# Substitutions in an antibody Fv against plasmid maintenance system killer

The target was the bacterial protein plasmid maintenance system killer: MIESFSHKGLEKSFEKDDNSGLPAQQVAKIRSIMAQLEAASKPEEMNFPGSDYHPLKGKRKGVYSAKVTGNYRITFRFNKKDGNAFDVNYEDYH

The starting Fv, with heavy (H:) and light (L:) chains each numbered sequentially, was: VH: QVQLVQSGAEVKKPGASVKVSCKAFGYTFTYYYIHWVRQAPGQGLEWVGWISPNSGETNYAQKFQGRVTMTRDTSISTAYMELSRLRSDDTAVYYCARLKAYRPYLDIWGQGTMVTVSS VL: DIQMTQSPSSVSASVGDRVTIACRASESVYRFLNWYQQRPGKAPQLLIYAASRLQSGVPSRFSGSGSGTDFTLTINSLQPEDFATYYCQQSFNDSYTFGGGTKLEIK

Here is the predicted structure of the unmutated complex.
């Protein structure tokens, strides 16, 4: 389950079904990734076809990433104790 | 308290249309999808479709494409399902139920509306 | 559409028994699998979501397991109120298909 967001557009979509804070052409892909993340109990479950799932390194160790477009990703952390995702973000991946 | 209250039973002839209503109480109507699920006597559950009350977007099961229309009136927190060109095998209890977009399960159900189609 | 197959279609059991109901999807639904209970003459009620998470207020004798295509609902120490029909439902795609149901009857 998703406990928190660091992106207001994702939060509005998730809590209110309000997609106005997201790029219109990416909404379907973002919704698919977020639905998968809500159902996930561990980060490895985000490794599905087309996700380009991987953990981040260095200063971002403990953050995981799934692909929206070539340049944009959904990033998230997992609490291994309860299986919940948190700090979910939509970001430019450069 | 959170609930969905549906309109009363309907008796229709083949070829007619029926419109069932589903009124939401105790929560923000536009935050939840409304799904429609039917159950013929002695049979299992069959998904009919959903509507987003926020946007008006709909999605219908293939079997019902062209015969079902789902609408809503956000000013009175009410969703509607209209089924046209009724046949005897459309005889069923029709349920509405709510679903939050990213928590895809039907947590609150209406009481059901019996629709009987007979000549 | 993703086809959902439940087995068995009915089961007879006694109070105190352990009962297992299977649900199979025609393609992977990951963990997007829900279980509902329907008592005679009543609307369905959510039991389990995301394959294994108990809905608030559901007794701990109910449990769900599985992912991908194969899922199981288990009832430990069957109680008189558990005699009902149980449905699985996939919620992976926008077409929310149900299994055919499993009727649990008192022996």
């Amino acid at each position: 389950m998703i406990e928190s967001f660091s992106h207001k557009g994702l939060e509005k979509s998730f809590e209110k079904d309000d997609n106005s804070g997201l790029p219109a052409q990416q909404v379907a892909k973002i919704r698919s990734i977020m639905a998968q993340l809500e159902a996930a109990s561990k980060p490895e479950e985000m490794n599905f076809p087309g996700s380009d799932y991987h953990p981040l390194k260095g200063k971002r160790k403990g953050v995981y990433s799934a692909k929206v477009t070539g340049n944009y990703r959904i990033t998230f952390r997992f609490n291994k104790k309860d299986g919940n995702a948190f700090d979910v973000n939509y970001e430019d991946y450069h | 308290q959170v609930q969905l209250v549906q309109s009363g039973a309907e008796v229709k002839k083949p070829g007619a249309s029926v419109k069932v209503s589903c009124k939401a109480f105790g929560y923000t109507f536009t935050y939840y999808y409304i799904h429609w699920v039917r159950q013929a006597p002695g049979q299992g559950l069959e998904w009919v479709g959903w509507i987003s009350p926020n946007s008006g977007e709909t999605n219908y099961a293939q079997k019902f494409q062209g015969r079902v229309t789902m609408t809503r009136d956000t000013s009175i927190s009410t969703a509607y399902m209209e089924l046209s060109r009724l046949r005897s095998d459309d005889t069923a209890v029709y349920y509405c139920a709510r679903l939050k977009a990213y928590r895809p399960y039907l947590d609150i159900w209406g009481q059901g509306t019996m629709v009987t189609v007979s000549s | 559409d993703i086809q959902m197959t439940q087995s068995p279609s009915s089961v007879s059991a006694s109070v105190g028994d352990r009962v297992t109901i299977a649900c199979r999807a025609s393609e992977s639904v990951y963990r997007f699998l829900n279980w509902y209970q329907q008592r005679p003459g009543k609307a369905p009620q959510l039991l389990i979501y995301a394959a294994s998470r108990l809905q608030s207020g559901v007794p701990s004798r109910f449990s769900g397991s599985g992912s991908g295509t194969d899922f199981t609902l288990t009832i430990n120490s069957l109680q008189p109120e558990d005699f009902a029909t149980y449905y699985c439902q996939q919620s992976f795609n926008d077409s929310y298909t149900f299994g055919g149901g499993t009727k649990l009857e008192i022996k």

All structures and changes in binding described here were computed, and none was checked by experiment.

## H:S52R

The H:S52R substitution in CDR-H2 was predicted to be helpful. Serine had made a hydrogen bond to D17, in a loop of the target, and arginine replaced it with a salt bridge to the same residue. The new positive charge also lay close to target R31, but pairing with the aspartate apparently outweighed any repulsion. This mutant became the working design.

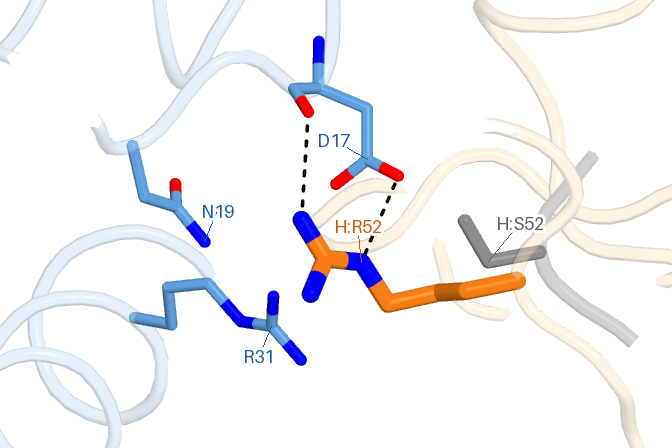
H:S52R, with the old side chain in gray, the new one in orange and target D17, N19 and R31 in blue. Only one of the repeated predictions is pictured each time, with dashes for its possible hydrogen bonds; the text follows the consensus of the predictions, so the two can differ.

## H:P53A

Predicted binding was improved by H:P53A, at the next position in CDR-H2. Neither proline nor alanine kept up a contact with the target, but H:R52 and H:A101 both gained packing against target D17. Removing the proline ring may have let the loop settle more closely around the aspartate, which would make the benefit indirect. The substitution was carried forward.

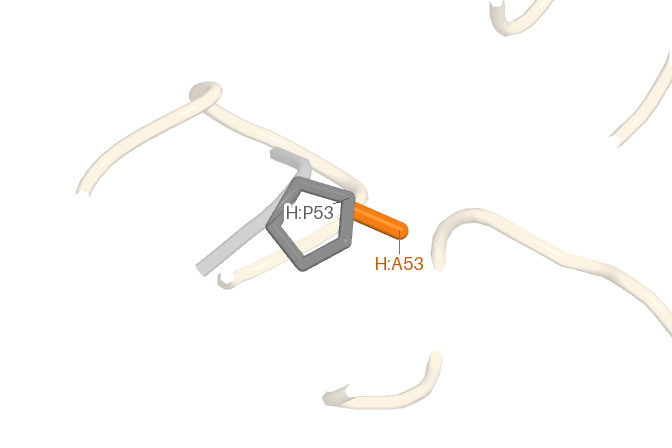
The H:P53A site, with no target residue near enough to be drawn.

## H:Y31R

In CDR-H1, H:Y31R was computed to be unfavorable. The tyrosine had rested against target K16. Arginine still packed there, but it placed a positive charge beside that of the lysine. An aromatic ring can lie along the aliphatic part of a lysine without repulsion, so both the lost ring and the added charge may have counted. The working design kept H:Y31.

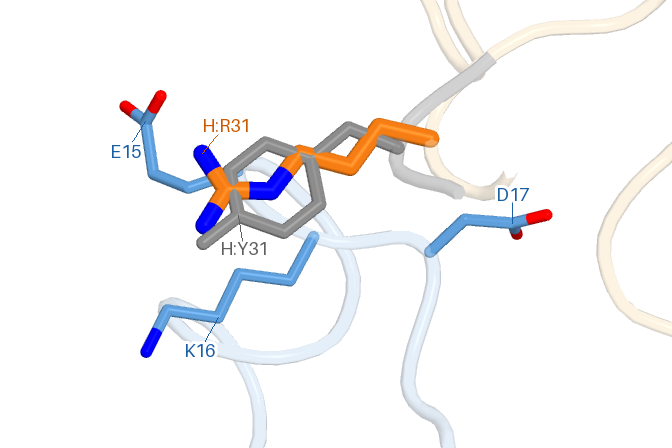
H:Y31R beside target E15, K16 and D17.

## H:K100N

The CDR-H3 substitution H:K100N was predicted to be severely damaging and was dropped. The lysine had lain against target E15 and formed a salt bridge with it. The mutant could not be placed reliably on the target, so its contacts were unknown. Asparagine is shorter and uncharged, and it probably lacked the reach and charge that suited this glutamate.

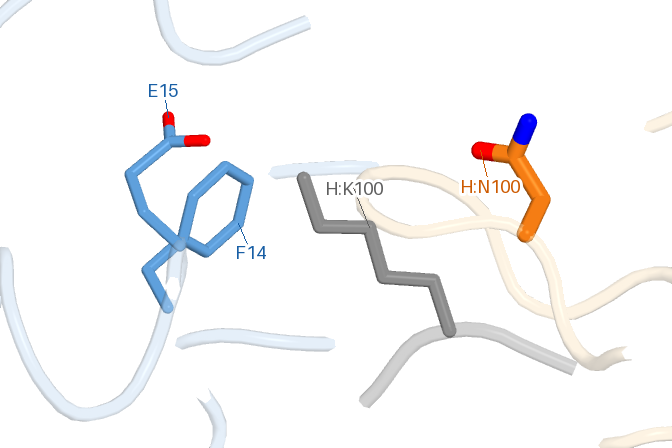
H:K100N laid onto the pose of the earlier design, with target F14 and E15.

## H:T30R

H:T30R left predicted binding essentially unchanged. The threonine, in CDR-H1, had only grazed target K16 and D17, and arginine did no more. Packing between H:A101 and target D17 disappeared at no evident cost. The position seemed too peripheral for the extra length and charge to matter, and threonine was retained.

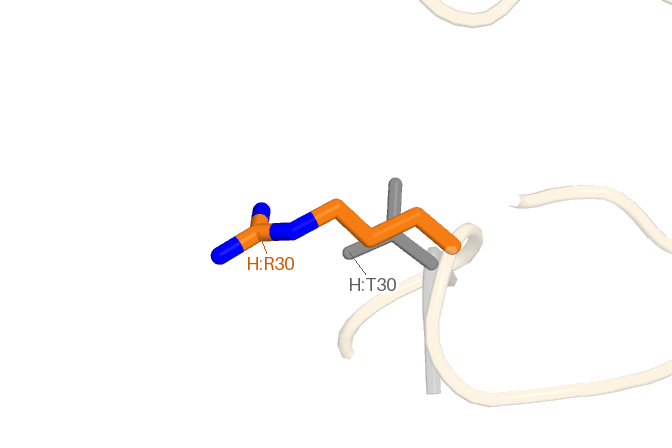
A close view of H:T30R, with no target residue within drawing distance.

## H:R103P

Predicted binding was sharply reduced by H:R103P in CDR-H3. The arginine had packed against target F14 and E38, both in helices, and made a salt bridge with E38. No dependable pose emerged for the mutant. Proline removes the charge and most of the side chain while also restricting the backbone, and any of these changes could have contributed. The mutant was set aside.

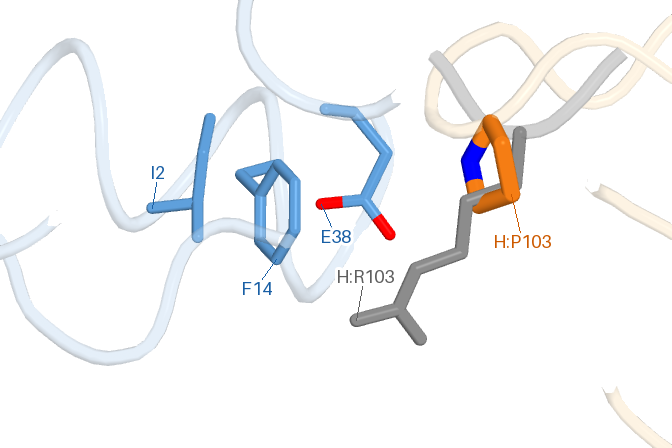
H:R103P with target I2, F14 and E38.

## H:R52K

The H:R52K substitution was predicted to be harmful. In the working design, arginine formed a salt bridge with target D17, packed against it and donated a hydrogen bond to its backbone. Lysine kept only the salt bridge and sat near the like charge of target R31. Elsewhere, L:R31 gained packing against target E45.

Positive charge alone thus seemed insufficient, perhaps because the broad guanidinium group of arginine can engage a side chain and the backbone together. Arginine stayed.

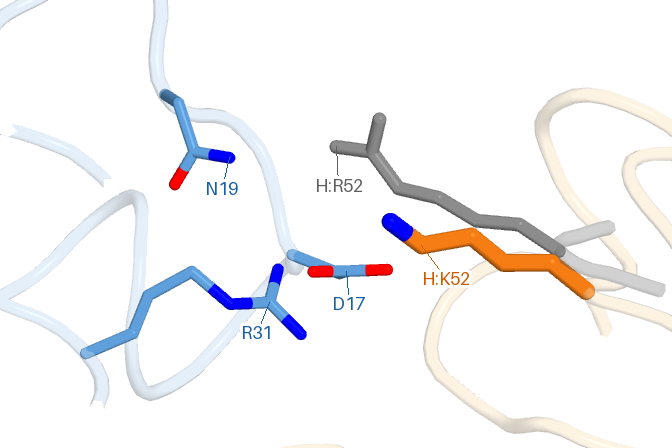
H:R52K among target D17, N19 and R31.

## H:K100R

H:K100R was predicted to be tolerated, with no clear gain or loss. Arginine preserved the salt bridge to target E15 and traded the lysine's packing on that residue for a hydrogen bond to its backbone. Together with the asparagine mutant, this suggested that the position needed a long, basic side chain and that either one would serve. The working design kept lysine.

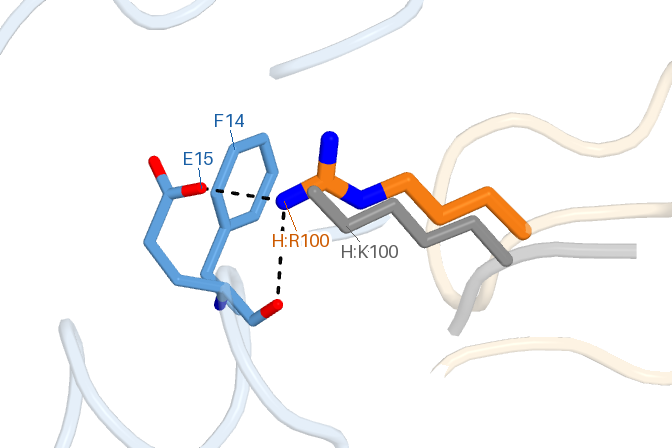
H:K100R next to target F14 and E15.

## H:R103N

With H:R103N, predicted binding was reduced. Asparagine still touched target E38 and made a hydrogen bond to it, but the salt bridge and the packing against target F14 were gone. In the light chain, L:Y30 gained contact with target F48, while L:R53 lost contact with target M1.

Both replacements at this position pointed to the value of arginine's length and charge. Asparagine may have cost less than proline because it could still engage the glutamate and left the backbone freer. It was not adopted.

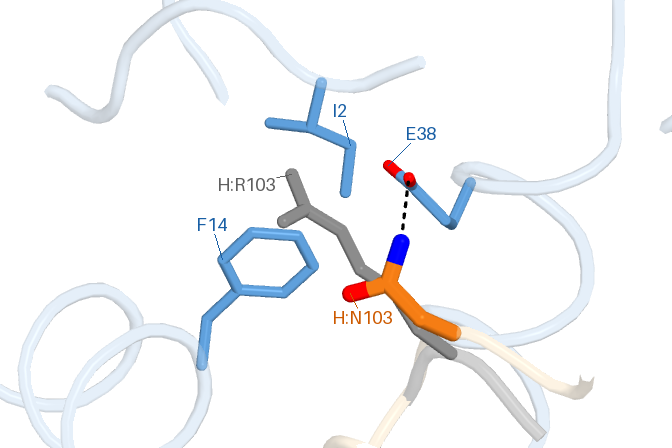
H:R103N shown with target I2, F14 and E38.

## L:F32L

In CDR-L1, L:F32L was predicted to be advantageous. Leucine packed against the same helical residues as phenylalanine, target A35 and Q36, and the differences lay elsewhere. H:P104 gained packing against target A35, and L:Y30 against target Q36 and F48. Meanwhile, H:R52 and H:A101 stopped packing against target D17, and H:K100 lost its salt bridge to target E15.

The smaller side chain may have allowed its neighbors to approach the helix, although these mixed changes did not fully explain the gain. The mutant became the working design.

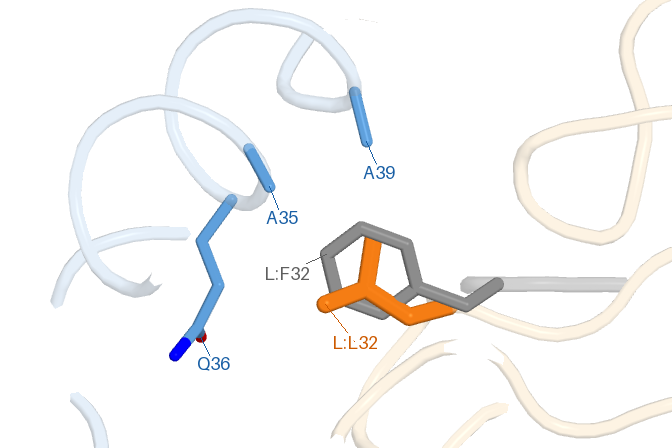
L:F32L facing target A35, Q36 and A39.

## H:P104E

The CDR-H3 substitution H:P104E was computed to be favorable. Glutamate preserved the proline's packing against target A35 and added a salt bridge to target R31. That arginine lost its salt bridge with L:D94 but gained packing from H:Y33 and a hydrogen bond from L:Y96.

An acid at this position probably held the target arginine where the tyrosines could also reach it. The substitution was added to the working design.

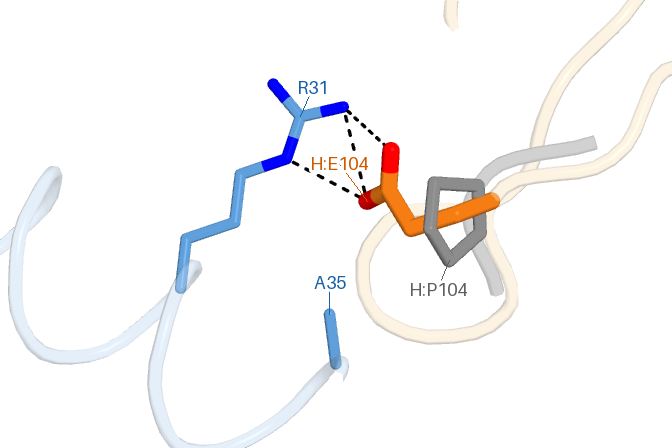
H:P104E with target R31 and A35.

## H:R52M

H:R52M was predicted to be very harmful. Methionine made no lasting contact with the target, so the salt bridge and backbone hydrogen bond to target D17 were lost. Hydrogen bonds from H:N54 to that backbone and from H:Y33 to target R31 went too. H:Y31 moved from target K16 to D18, and H:Y32 picked up a hydrogen bond to target D17.

Methionine is long but uncharged, and the spread of these changes suggested that arginine's polar contacts had helped position the neighboring residues. The mutant was discarded.

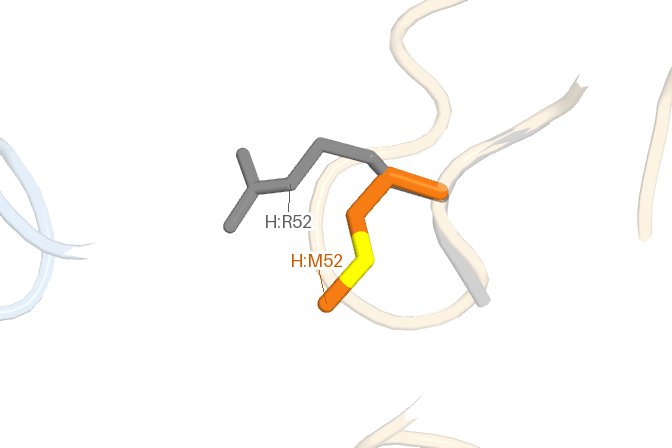
H:R52M, with the old binder laid onto the new pose and no target residue close enough to draw.

## H:Y31Q

Predicted binding was greatly reduced in the H:Y31Q mutant. Glutamine packed against target K16 as tyrosine had, and H:K100 lost a hydrogen bond to the backbone of target F14. Since a neutral replacement was also unfavorable, loss of the aromatic ring seemed a better explanation at this position than charge repulsion alone. The contacts did not make clear why glutamine cost more than arginine. Tyrosine was kept.

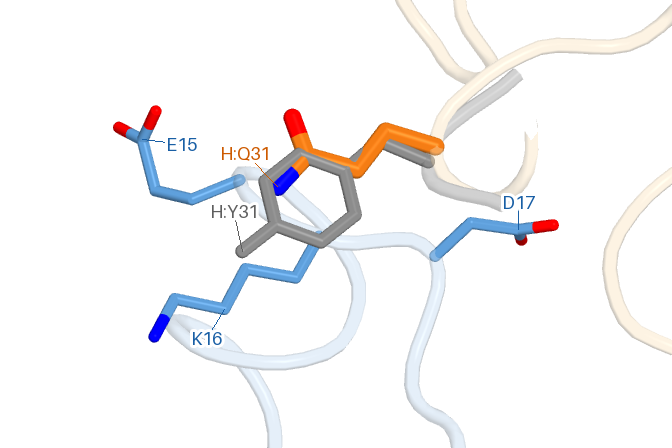
H:Y31Q alongside target E15, K16 and D17.

## H:R52Y

H:R52Y was computed to be unfavorable and was not carried forward. Tyrosine gave up arginine's bonds to target D17 and only brushed target N19 and V27. H:Y31 left target K16 for D17 and D18, while H:N54 and H:K100 lost their hydrogen bonds to the backbone of target D17 and F14, respectively.

Losing the hold on the aspartate again seemed to shift the interface. Why the penalty was smaller than with methionine was not apparent from the contacts.

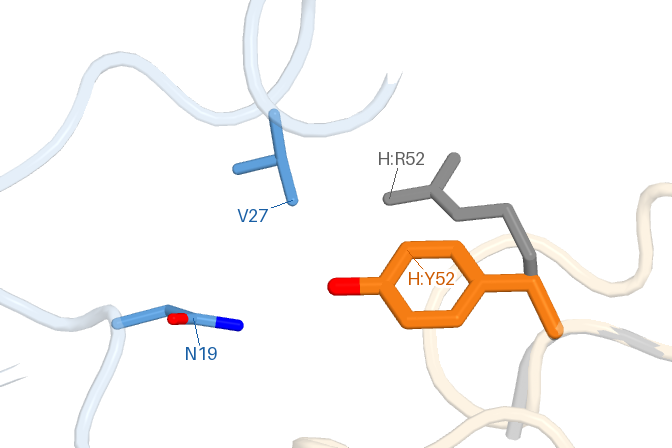
H:R52Y near target N19 and V27, with the old binder laid onto the new pose.

## H:R52S

Restoring the starting residue with H:R52S was predicted to be strongly damaging. Serine made a hydrogen bond to target D17 in place of arginine's salt bridge and backbone hydrogen bond, and L:R31 lost its hydrogen bond to the backbone of target A39. A short, neutral donor could reach the aspartate but apparently could not stand in for arginine, in agreement with the first mutant. The working design was left as it was.

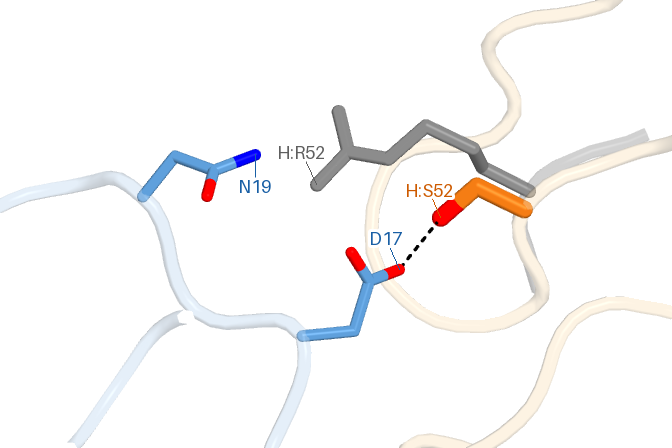
H:R52S beside target D17 and N19.

## H:Y33E

In CDR-H1, H:Y33E was computed to be highly unfavorable. Tyrosine had both packed against target R31 and made a hydrogen bond to it, whereas glutamate formed a salt bridge. H:R52 then lay near the like charge of target R31 and lost its hydrogen bond to the backbone of target D17.

With H:E104 already paired to the target arginine, another acid probably added too little to repay the loss of the ring and the disturbance nearby. H:Y33 was retained.

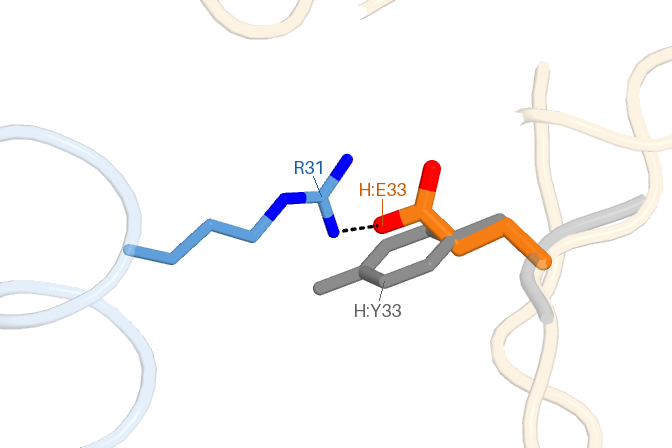
H:Y33E and target R31, with the old binder superposed on the new pose.

## H:R52L

H:R52L caused a large reduction in predicted binding. Leucine held no consistent contact with the target, leaving arginine's bonds to target D17 unreplaced. As with methionine, H:Y33 and H:N54 lost their hydrogen bonds to the target, and H:Y32 gained one to target D17. H:Y31 shifted from target K16 to D17 and D18. A hydrophobic side chain seemed poorly matched to this charged loop, and arginine remained.

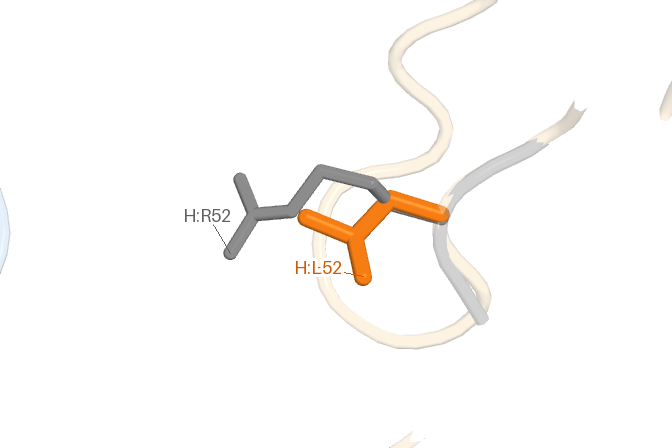
H:R52L, with the old binder superposed on the new pose and no target residue near enough to show.

## The final design: H:S52R + H:P53A + H:P104E + L:F32L

The best design overall had this sequence: VH: QVQLVQSGAEVKKPGASVKVSCKAFGYTFTYYYIHWVRQAPGQGLEWVGWIRANSGETNYAQKFQGRVTMTRDTSISTAYMELSRLRSDDTAVYYCARLKAYREYLDIWGQGTMVTVSS VL: DIQMTQSPSSVSASVGDRVTIACRASESVYRLLNWYQQRPGKAPQLLIYAASRLQSGVPSRFSGSGSGTDFTLTINSLQPEDFATYYCQQSFNDSYTFGGGTKLEIK

Its predicted binding was much improved over that of the starting Fv, and its interface was modelled with confidence.

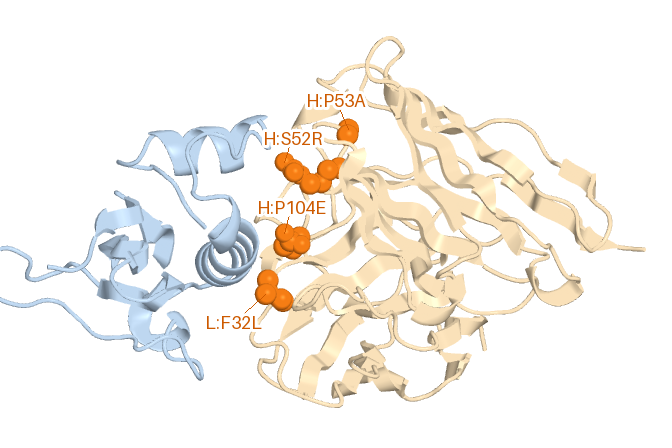
The whole final complex, with the target in pale blue, the binder in pale orange and the side chains that differ from the start as orange spheres.

## What the predictions favored

Along target residues F14 to D17, the predictions favored arginine at H:52, which bonded to both the side chain and the backbone of D17. No other residue tried there matched it, including lysine. They also favored tyrosine at H:31 against target K16, lysine or arginine at H:100 beside target E15, and alanine over proline at H:53.

Along the target helix bearing R31, A35 and E38, they favored glutamate at H:104 together with tyrosine at H:33 around R31, arginine at H:103 against E38, and leucine over phenylalanine at L:32 against A35.

Other contacts in the final model were never tested by substitution. H:Y102 lay against target S13, F14, R31 and M34, while H:N54 and L:Y96 made hydrogen bonds to target D17 and R31, respectively. L:Y30 covered target Q36, F48 and P49, and L:R31, L:A50 and L:R53 gathered around target A39.

The predictions argued against neutral replacements for the basic residues at H:52, H:100 and H:103, and against exchanging the tyrosines at H:31 and H:33 for flexible polar or charged side chains. A new salt bridge was favored where existing packing survived, as at H:104, and disfavored where it cost an aromatic contact, as at H:33.